# Fitting a minibinder to a CdiI immunity protein

A protein surface where oily and charged side chains sit side by side poses an awkward chemical problem. A binder gains by covering the oily parts, but any charged group it strips of water needs a new partner in return. The largely helical site on our target, a CdiI immunity protein domain-containing protein from Pectobacterium, is just such a mixture.

The target sequence: MSMIDIGKEICVYLTFSSINNEVVEIENFIKIIVDESENIGVRKSAIDNLLSRCHPKWLGDYYIEGVTYQEWTNLISRFYCSLNKFKTKLKD

The starting minibinder, 66 residues long: SRERRLVRNVSERFGLPEPVAERTVRKLLRIADSDLAHVPVAVIKKAARAKFGDLADDLVDFLMAQ

This is the structural model for those sequences.
């Protein structure tokens, strides 16, 4: 699954759990990351921001309805890996 | 309004109390209005099953058809 697809899945779960401010922020950073006309340093900074959110004390600390803690943390881990993969492919 | 109409339709069609229907409609409209509007329906249904069980698939299909 792509970084975008995993990010969308995370945002659906956050929306159903009413964590709407996090959804807005993740959506905004993903828009920056995928914008090929945006400054490369700005795109990399947005990736680094989302990477920092993929942490047990940030995204992992939310109560998410309908999934176990293991399912939620696995999804976050997949997002983390996809963000790193996208970052390594990003050209200067 | 479109939201009020959808809330009534969901409440009547699925036999849900209007406050429950209202919360569900609001969550789905937020997803539909976001820049992530192309979210796979299967993901939406999985999230909805936590609250609505076997009803979730029909509920999501009904709202997405509106």

All structures and outcomes here are computed predictions, and none has been tested by experiment. Each trial makes one mutation in the incumbent, the best binder so far, and a mutation is carried forward only if it improves on that design. The first incumbent is the starting sequence, which cannot be placed on the target with confidence.

## Trial 1: aspartate 35 to serine

The aspartate 35 to serine variant's predicted affinity for the target is about the same as the incumbent's. The mutation trades a negative charge in a binder loop for a small hydroxyl group. Neither version docks reliably, so there are no contacts to compare, and Asp35 stays.

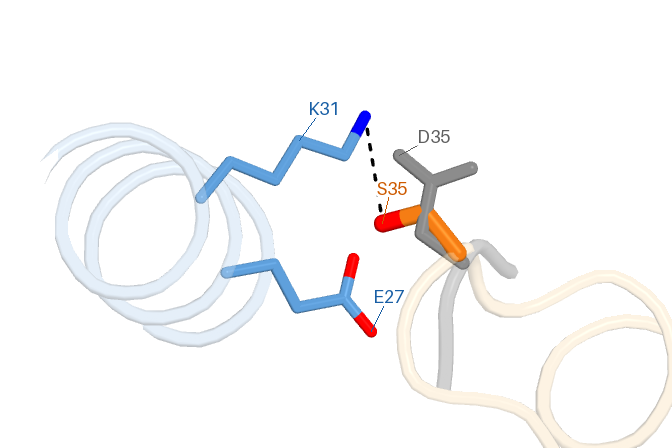
Binder aspartate 35 to serine, with the old side chain in gray, the new one in orange and target Glu27 and Lys31 in blue. These views use one predicted model apiece and draw its polar contacts as dashes; some don't hold up in repeat predictions, and the text doesn't count them.

## Trial 2: serine 34 to lysine

With serine 34 changed to lysine, affinity for the target is expected to decrease. A long, positive side chain replaces a short, neutral one in the same loop. Both placements are uncertain, so contacts cannot explain the drop.

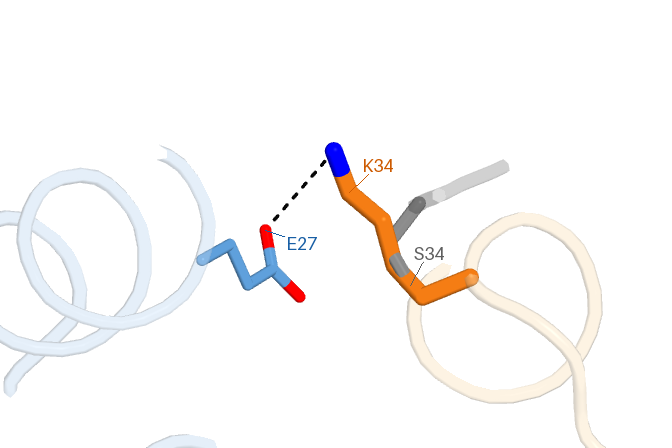
Binder serine 34 to lysine, shown with target Glu27.

## Trial 3: threonine 24 to leucine

Swapped into the incumbent, the threonine 24 to leucine mutation boosts predicted binding. The binder now takes up a well-defined position, with Leu24 on its second helix resting against target Phe16. Leucine reaches farther than threonine and has no hydroxyl to satisfy, which probably makes it a better cover for an aromatic ring. This variant becomes the incumbent.

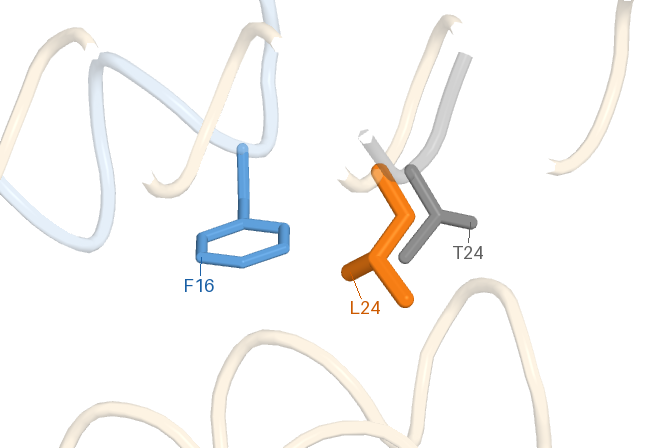
Binder threonine 24 to leucine, shown with target Phe16.

## Trial 4: lysine 27 to glutamine

The binder bearing lysine 27 to glutamine is predicted to stick less well than the incumbent. From the second helix, both side chains lie against target Thr15 and Phe16 and hydrogen-bond to the Thr15 backbone. Only lysine also bonds to target Ser18, so its extra reach or its charge may account for the difference.

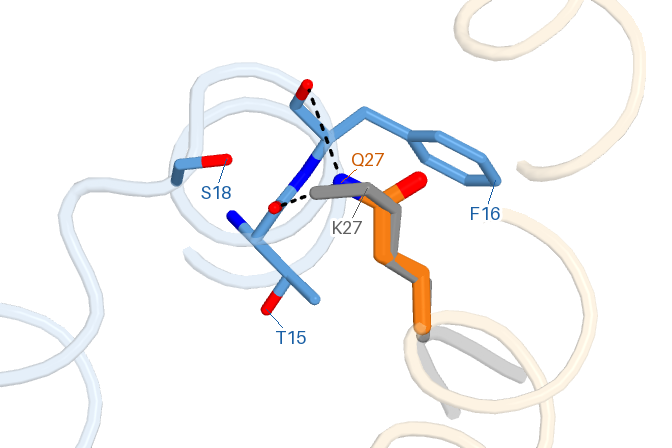
Binder lysine 27 to glutamine, with target Thr15, Phe16 and Ser18.

## Trial 5: lysine 46 to threonine

Introducing lysine 46 to threonine into the binder sharply lowers its computed affinity. Lys46, on the third helix, forms a salt bridge with target Glu71, whereas the variant has no dependable binding position. Threonine is short and uncharged, so loss of that pairing is a likely cause.

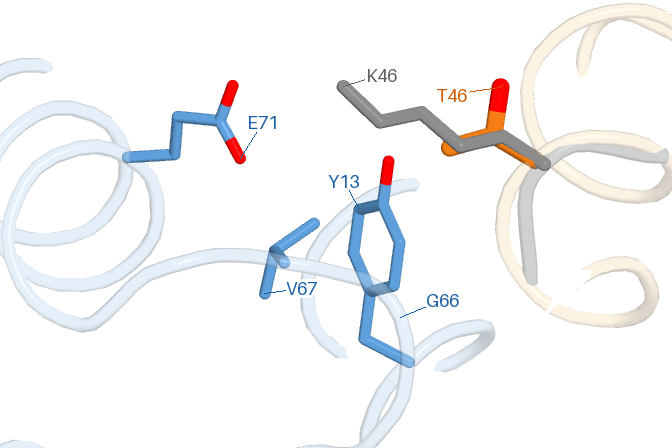
Binder lysine 46 to threonine, with target Tyr13, Gly66, Val67 and Glu71.

## Trial 6: alanine 50 to serine

The alanine 50 to serine variant's modelled affinity is roughly maintained. Ala50, on the binder's third helix, touches Glu65 in a target loop. Serine keeps that contact and adds a hydrogen bond, which may only repay the cost of taking both groups away from water. The incumbent keeps alanine.

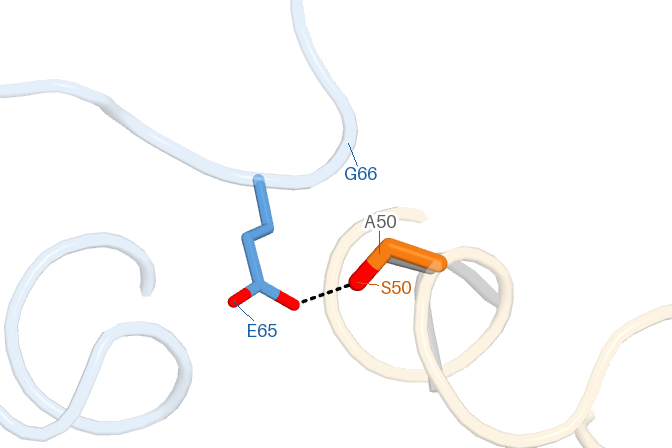
Binder alanine 50 to serine, with target Glu65 and Gly66.

## Trial 7: alanine 37 to aspartate

If alanine 37 changes to aspartate, affinity is expected to fall steeply. Ala37 sits in the binder's loop without a lasting target contact, yet the variant no longer docks convincingly. Contacts do not explain this, though the loop may have trouble accommodating a larger side chain.

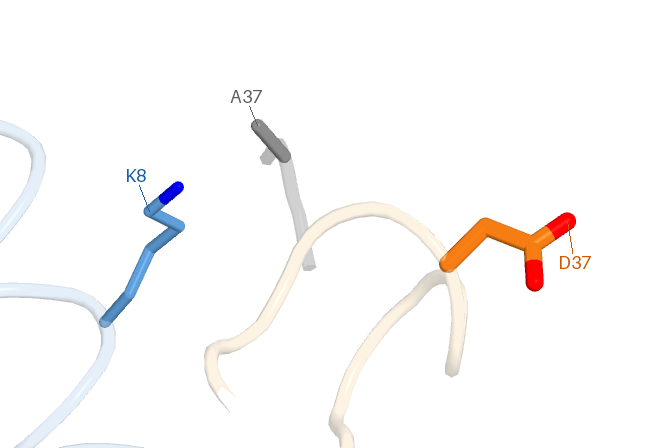
Binder alanine 37 to aspartate, laid onto the incumbent's pose, with target Lys8.

## Trial 8: alanine 47 to lysine

Placed in the incumbent, the alanine 47 to lysine mutation severely impairs predicted binding. The methyl group of Ala47, on the third helix, nestles against target Tyr13 and Phe16. With lysine, the binder's placement becomes uncertain, probably because a long, charged side chain finds neither room nor enough water beside those rings.

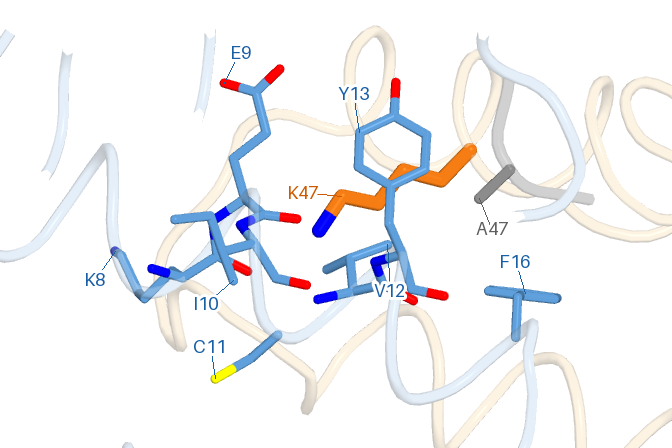
Binder alanine 47 to lysine, laid onto the incumbent's pose, with target residues including Val12, Tyr13 and Phe16.

## Trial 9: arginine 30 to histidine

The binder carrying arginine 30 to histidine holds the target less well than the incumbent in the prediction. Arg30, on the second helix, leans on target Asn20, while histidine touches target Val23 and hydrogen-bonds to target Glu27. Elsewhere, binder Ser34 gains a hydrogen bond to target Lys8, and binder Lys46 meets target Val67. These gains leave the decline unexplained, a reminder that new contacts need not improve a design.

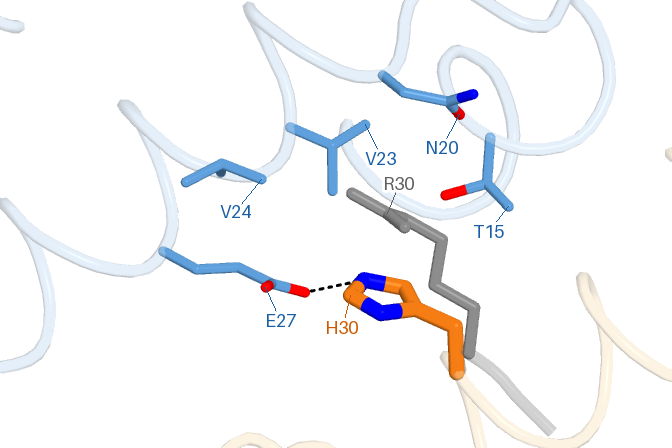
Binder arginine 30 to histidine, with target Thr15, Asn20, Val23, Val24 and Glu27.

## Trial 10: isoleucine 31 to methionine

Introducing isoleucine 31 to methionine greatly lowers predicted affinity. From the second helix, Ile31 covers target Val12, Thr15 and Phe16, but the variant finds no reliable fit. Both residues are hydrophobic, which suggests that isoleucine's stiffer, branched shape is what suits this patch.

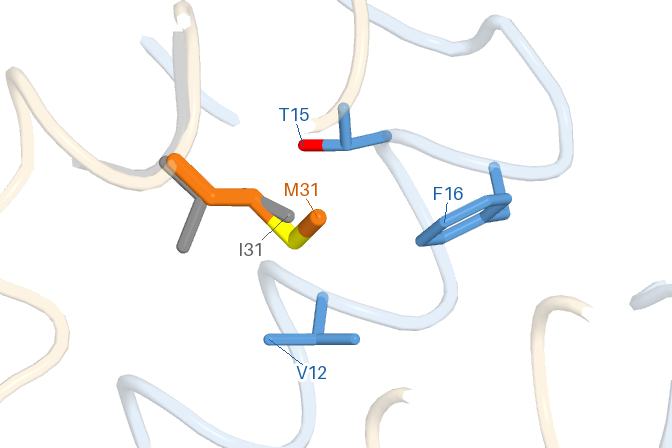
Binder isoleucine 31 to methionine, with target Val12, Thr15 and Phe16.

## Trial 11: alanine 48 to tyrosine

The alanine 48 to tyrosine variant's computed affinity drops sharply. Ala48, on the third helix, sits directly against target Phe16, and with tyrosine the complex is no longer well defined. Aromatic rings can pair favorably, but here a second ring probably crowds the two proteins apart.

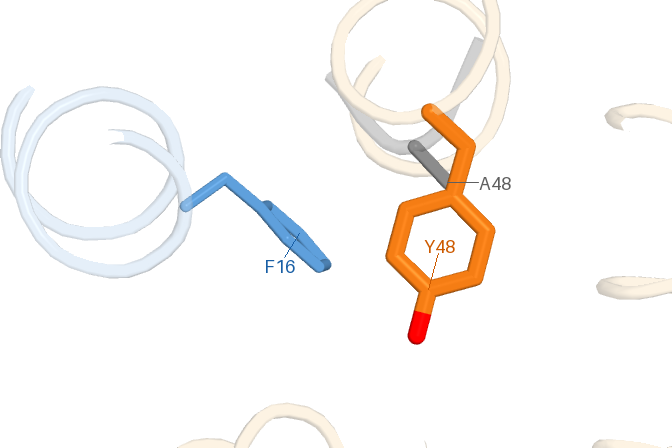
Binder alanine 48 to tyrosine, shown with target Phe16.

## Trial 12: lysine 27 to tyrosine

With lysine 27 changed to tyrosine, affinity is expected to decrease greatly. Lysine engages target Thr15, Phe16 and Ser18, while the variant cannot be positioned with confidence. Together with the glutamine result, this suggests that the site prefers a long, flexible chain with a positive tip.

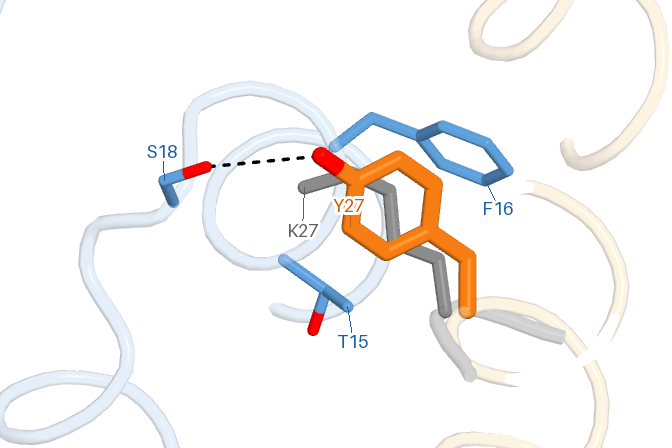
Binder lysine 27 to tyrosine, with target Thr15, Phe16 and Ser18.

## Trial 13: isoleucine 44 to methionine

Swapped into the incumbent, the isoleucine 44 to methionine mutation strongly boosts modelled binding. Local contacts do not show why: Ile44, on the third helix, presses on target Phe16, while methionine only grazes that ring and target Val12.

The changes spread, however. Target Lys8 gains hydrogen bonds with binder Ser34 and the backbone of binder Ile31, and it now lies against binder Pro40 instead of Leu36 and Val39. Binder Lys27 gives up its bond to target Ser18, which therefore seems dispensable. Methionine may let the whole interface settle differently, and Met44 joins Leu24 in the incumbent.

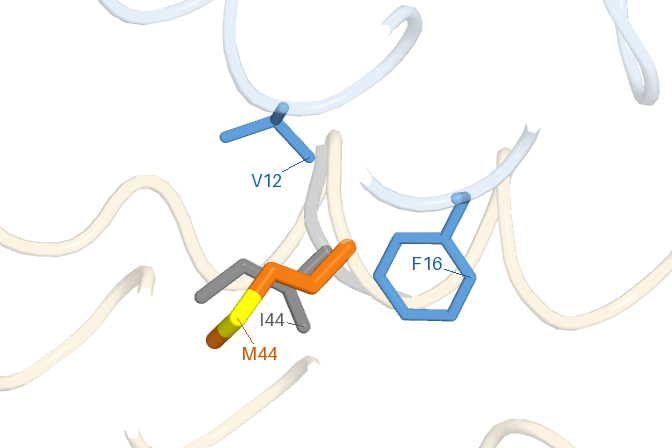
Binder isoleucine 44 to methionine, with target Val12 and Phe16.

## Trial 14: leucine 28 to phenylalanine

The binder bearing leucine 28 to phenylalanine is predicted to stick far better than the incumbent. Leu28, on the second helix, only brushes target Phe16, and phenylalanine makes no consistent target contact at all. Meanwhile, binder Met44 closes onto Phe16, and binder Leu36 leaves target Glu27 for target Ile4 and Lys8. The benefit is probably indirect, perhaps arising from repacking within the binder. Phe28 is carried forward.

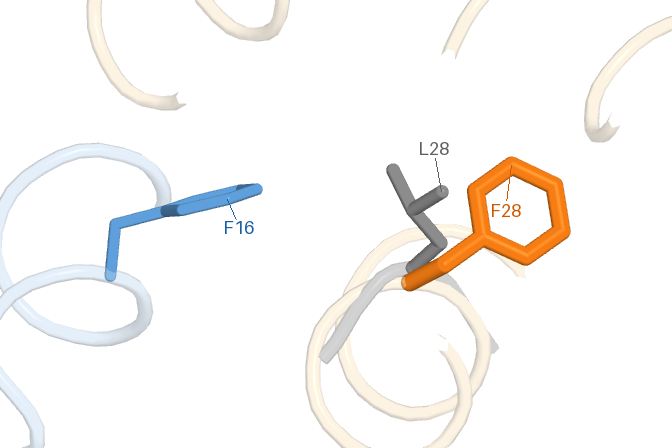
Binder leucine 28 to phenylalanine, shown with target Phe16.

## Trial 15: alanine 37 to leucine

Introducing alanine 37 to leucine lowers predicted affinity by a wide margin. In this incumbent, Ala37 touches target Lys8, but leucine keeps no stable contact. Binder Leu36 also loses target Ile4, and binder Pro40 loses target Glu9. Since charged and oily replacements both fare badly, the loop probably depends on alanine's small size.

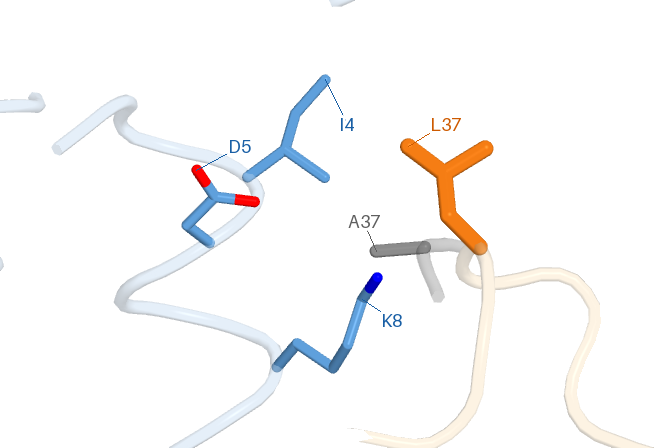
Binder alanine 37 to leucine, with target Ile4, Asp5 and Lys8.

## Trial 16: lysine 46 to glycine

The lysine 46 to glycine variant's modelled affinity falls steeply. Lys46 now lies along target Val67 as well as pairing with target Glu71, and without it the docking becomes unreliable. Glycine may also loosen the helix, but the similar result with threonine points to the missing lysine contacts.

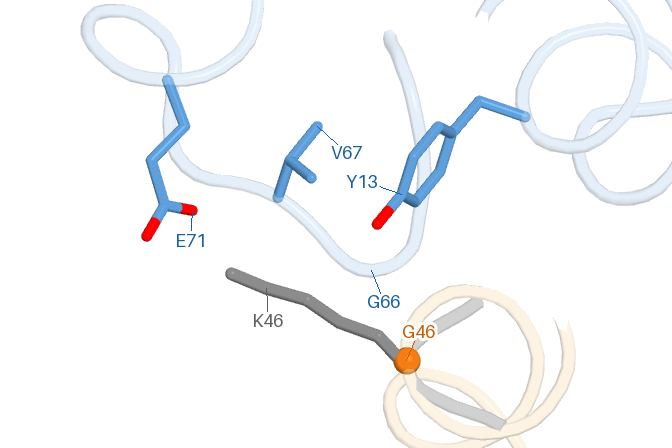
Binder lysine 46 to glycine, with target Tyr13, Gly66, Val67 and Glu71.

## Trial 17: proline 40 to leucine

If proline 40 changes to leucine, a large loss of affinity is expected. Pro40, in the binder's loop, touches target Lys8, Glu9 and Val12, and leucine retains only Lys8. Binder Lys27 regains hydrogen bonds to target Ser18 and the Thr15 backbone, but binder Arg30 leaves Thr15. Hydrogen bonds also disappear between the binder's Ile31 backbone and target Lys8, and between binder Ser34 and target Glu27. Proline's rigid ring plausibly holds this region in shape, and it stays.

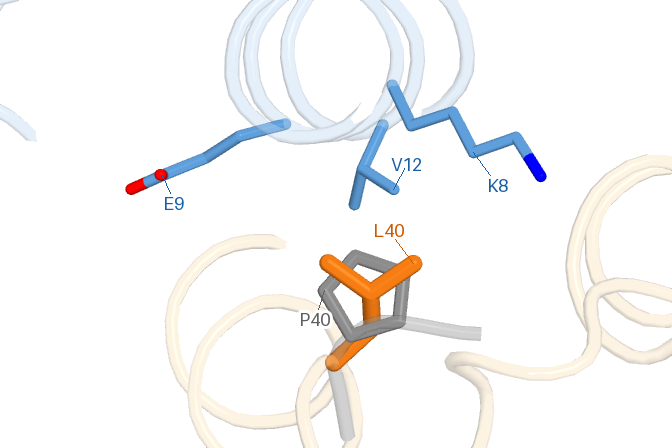
Binder proline 40 to leucine, with target Lys8, Glu9 and Val12.

## The best design

The best design comes from trial 14 and combines threonine 24 to leucine, isoleucine 44 to methionine and leucine 28 to phenylalanine. It is predicted to bind far better than the start, with a confidently modelled interface.

Its sequence: SRERRLVRNVSERFGLPEPVAERLVRKFLRIADSDLAHVPVAVMKKAARAKFGDLADDLVDFLMAQ

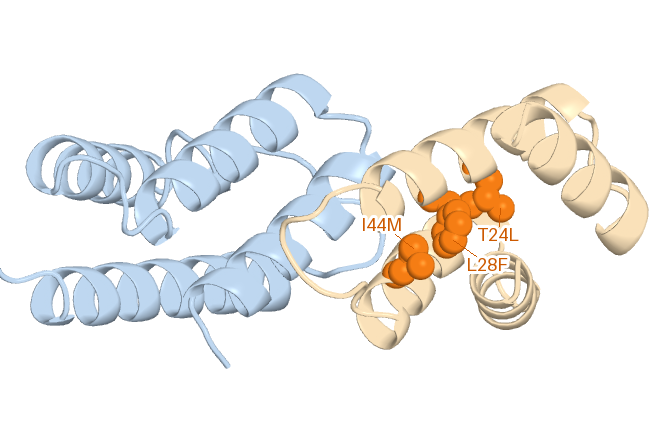
The whole final complex, with the target in pale blue, the binder in pale orange and the side chains that differ from the start as orange spheres.

## What this target wants from a binder

The predictions favor a close hydrophobic fit around target Phe16 and its neighbors Val12 and Tyr13. The binder supplies this with Leu24, branched Ile31, Val43 and flexible Met44, along with small alanines at 47 and 48. Phenylalanine is preferred at binder position 28, apparently in a supporting role.

Around that center, they favor long, positive binder side chains: Lys27 by target Thr15 and Phe16, Arg30 by target Thr15 and Asn20, and Lys46 paired with target Glu71. In the binder's loop, Leu36, small Ala37 and rigid Pro40 gather around target Lys8, while Ser34 bonds to target Glu27. Binder Asp35 pairs with target Lys31, though its value in this final interface is untested. Binder position 50 accepts alanine or serine.

The predictions argue against adding bulk at binder positions 37, 47 and 48, removing the positive residues at 27, 30 and 46, putting lysine at 34, or replacing Pro40. They also favor choosing each hydrophobic side chain for its particular site: the same change from isoleucine to methionine greatly weakens predicted binding at position 31 and greatly strengthens it at 44.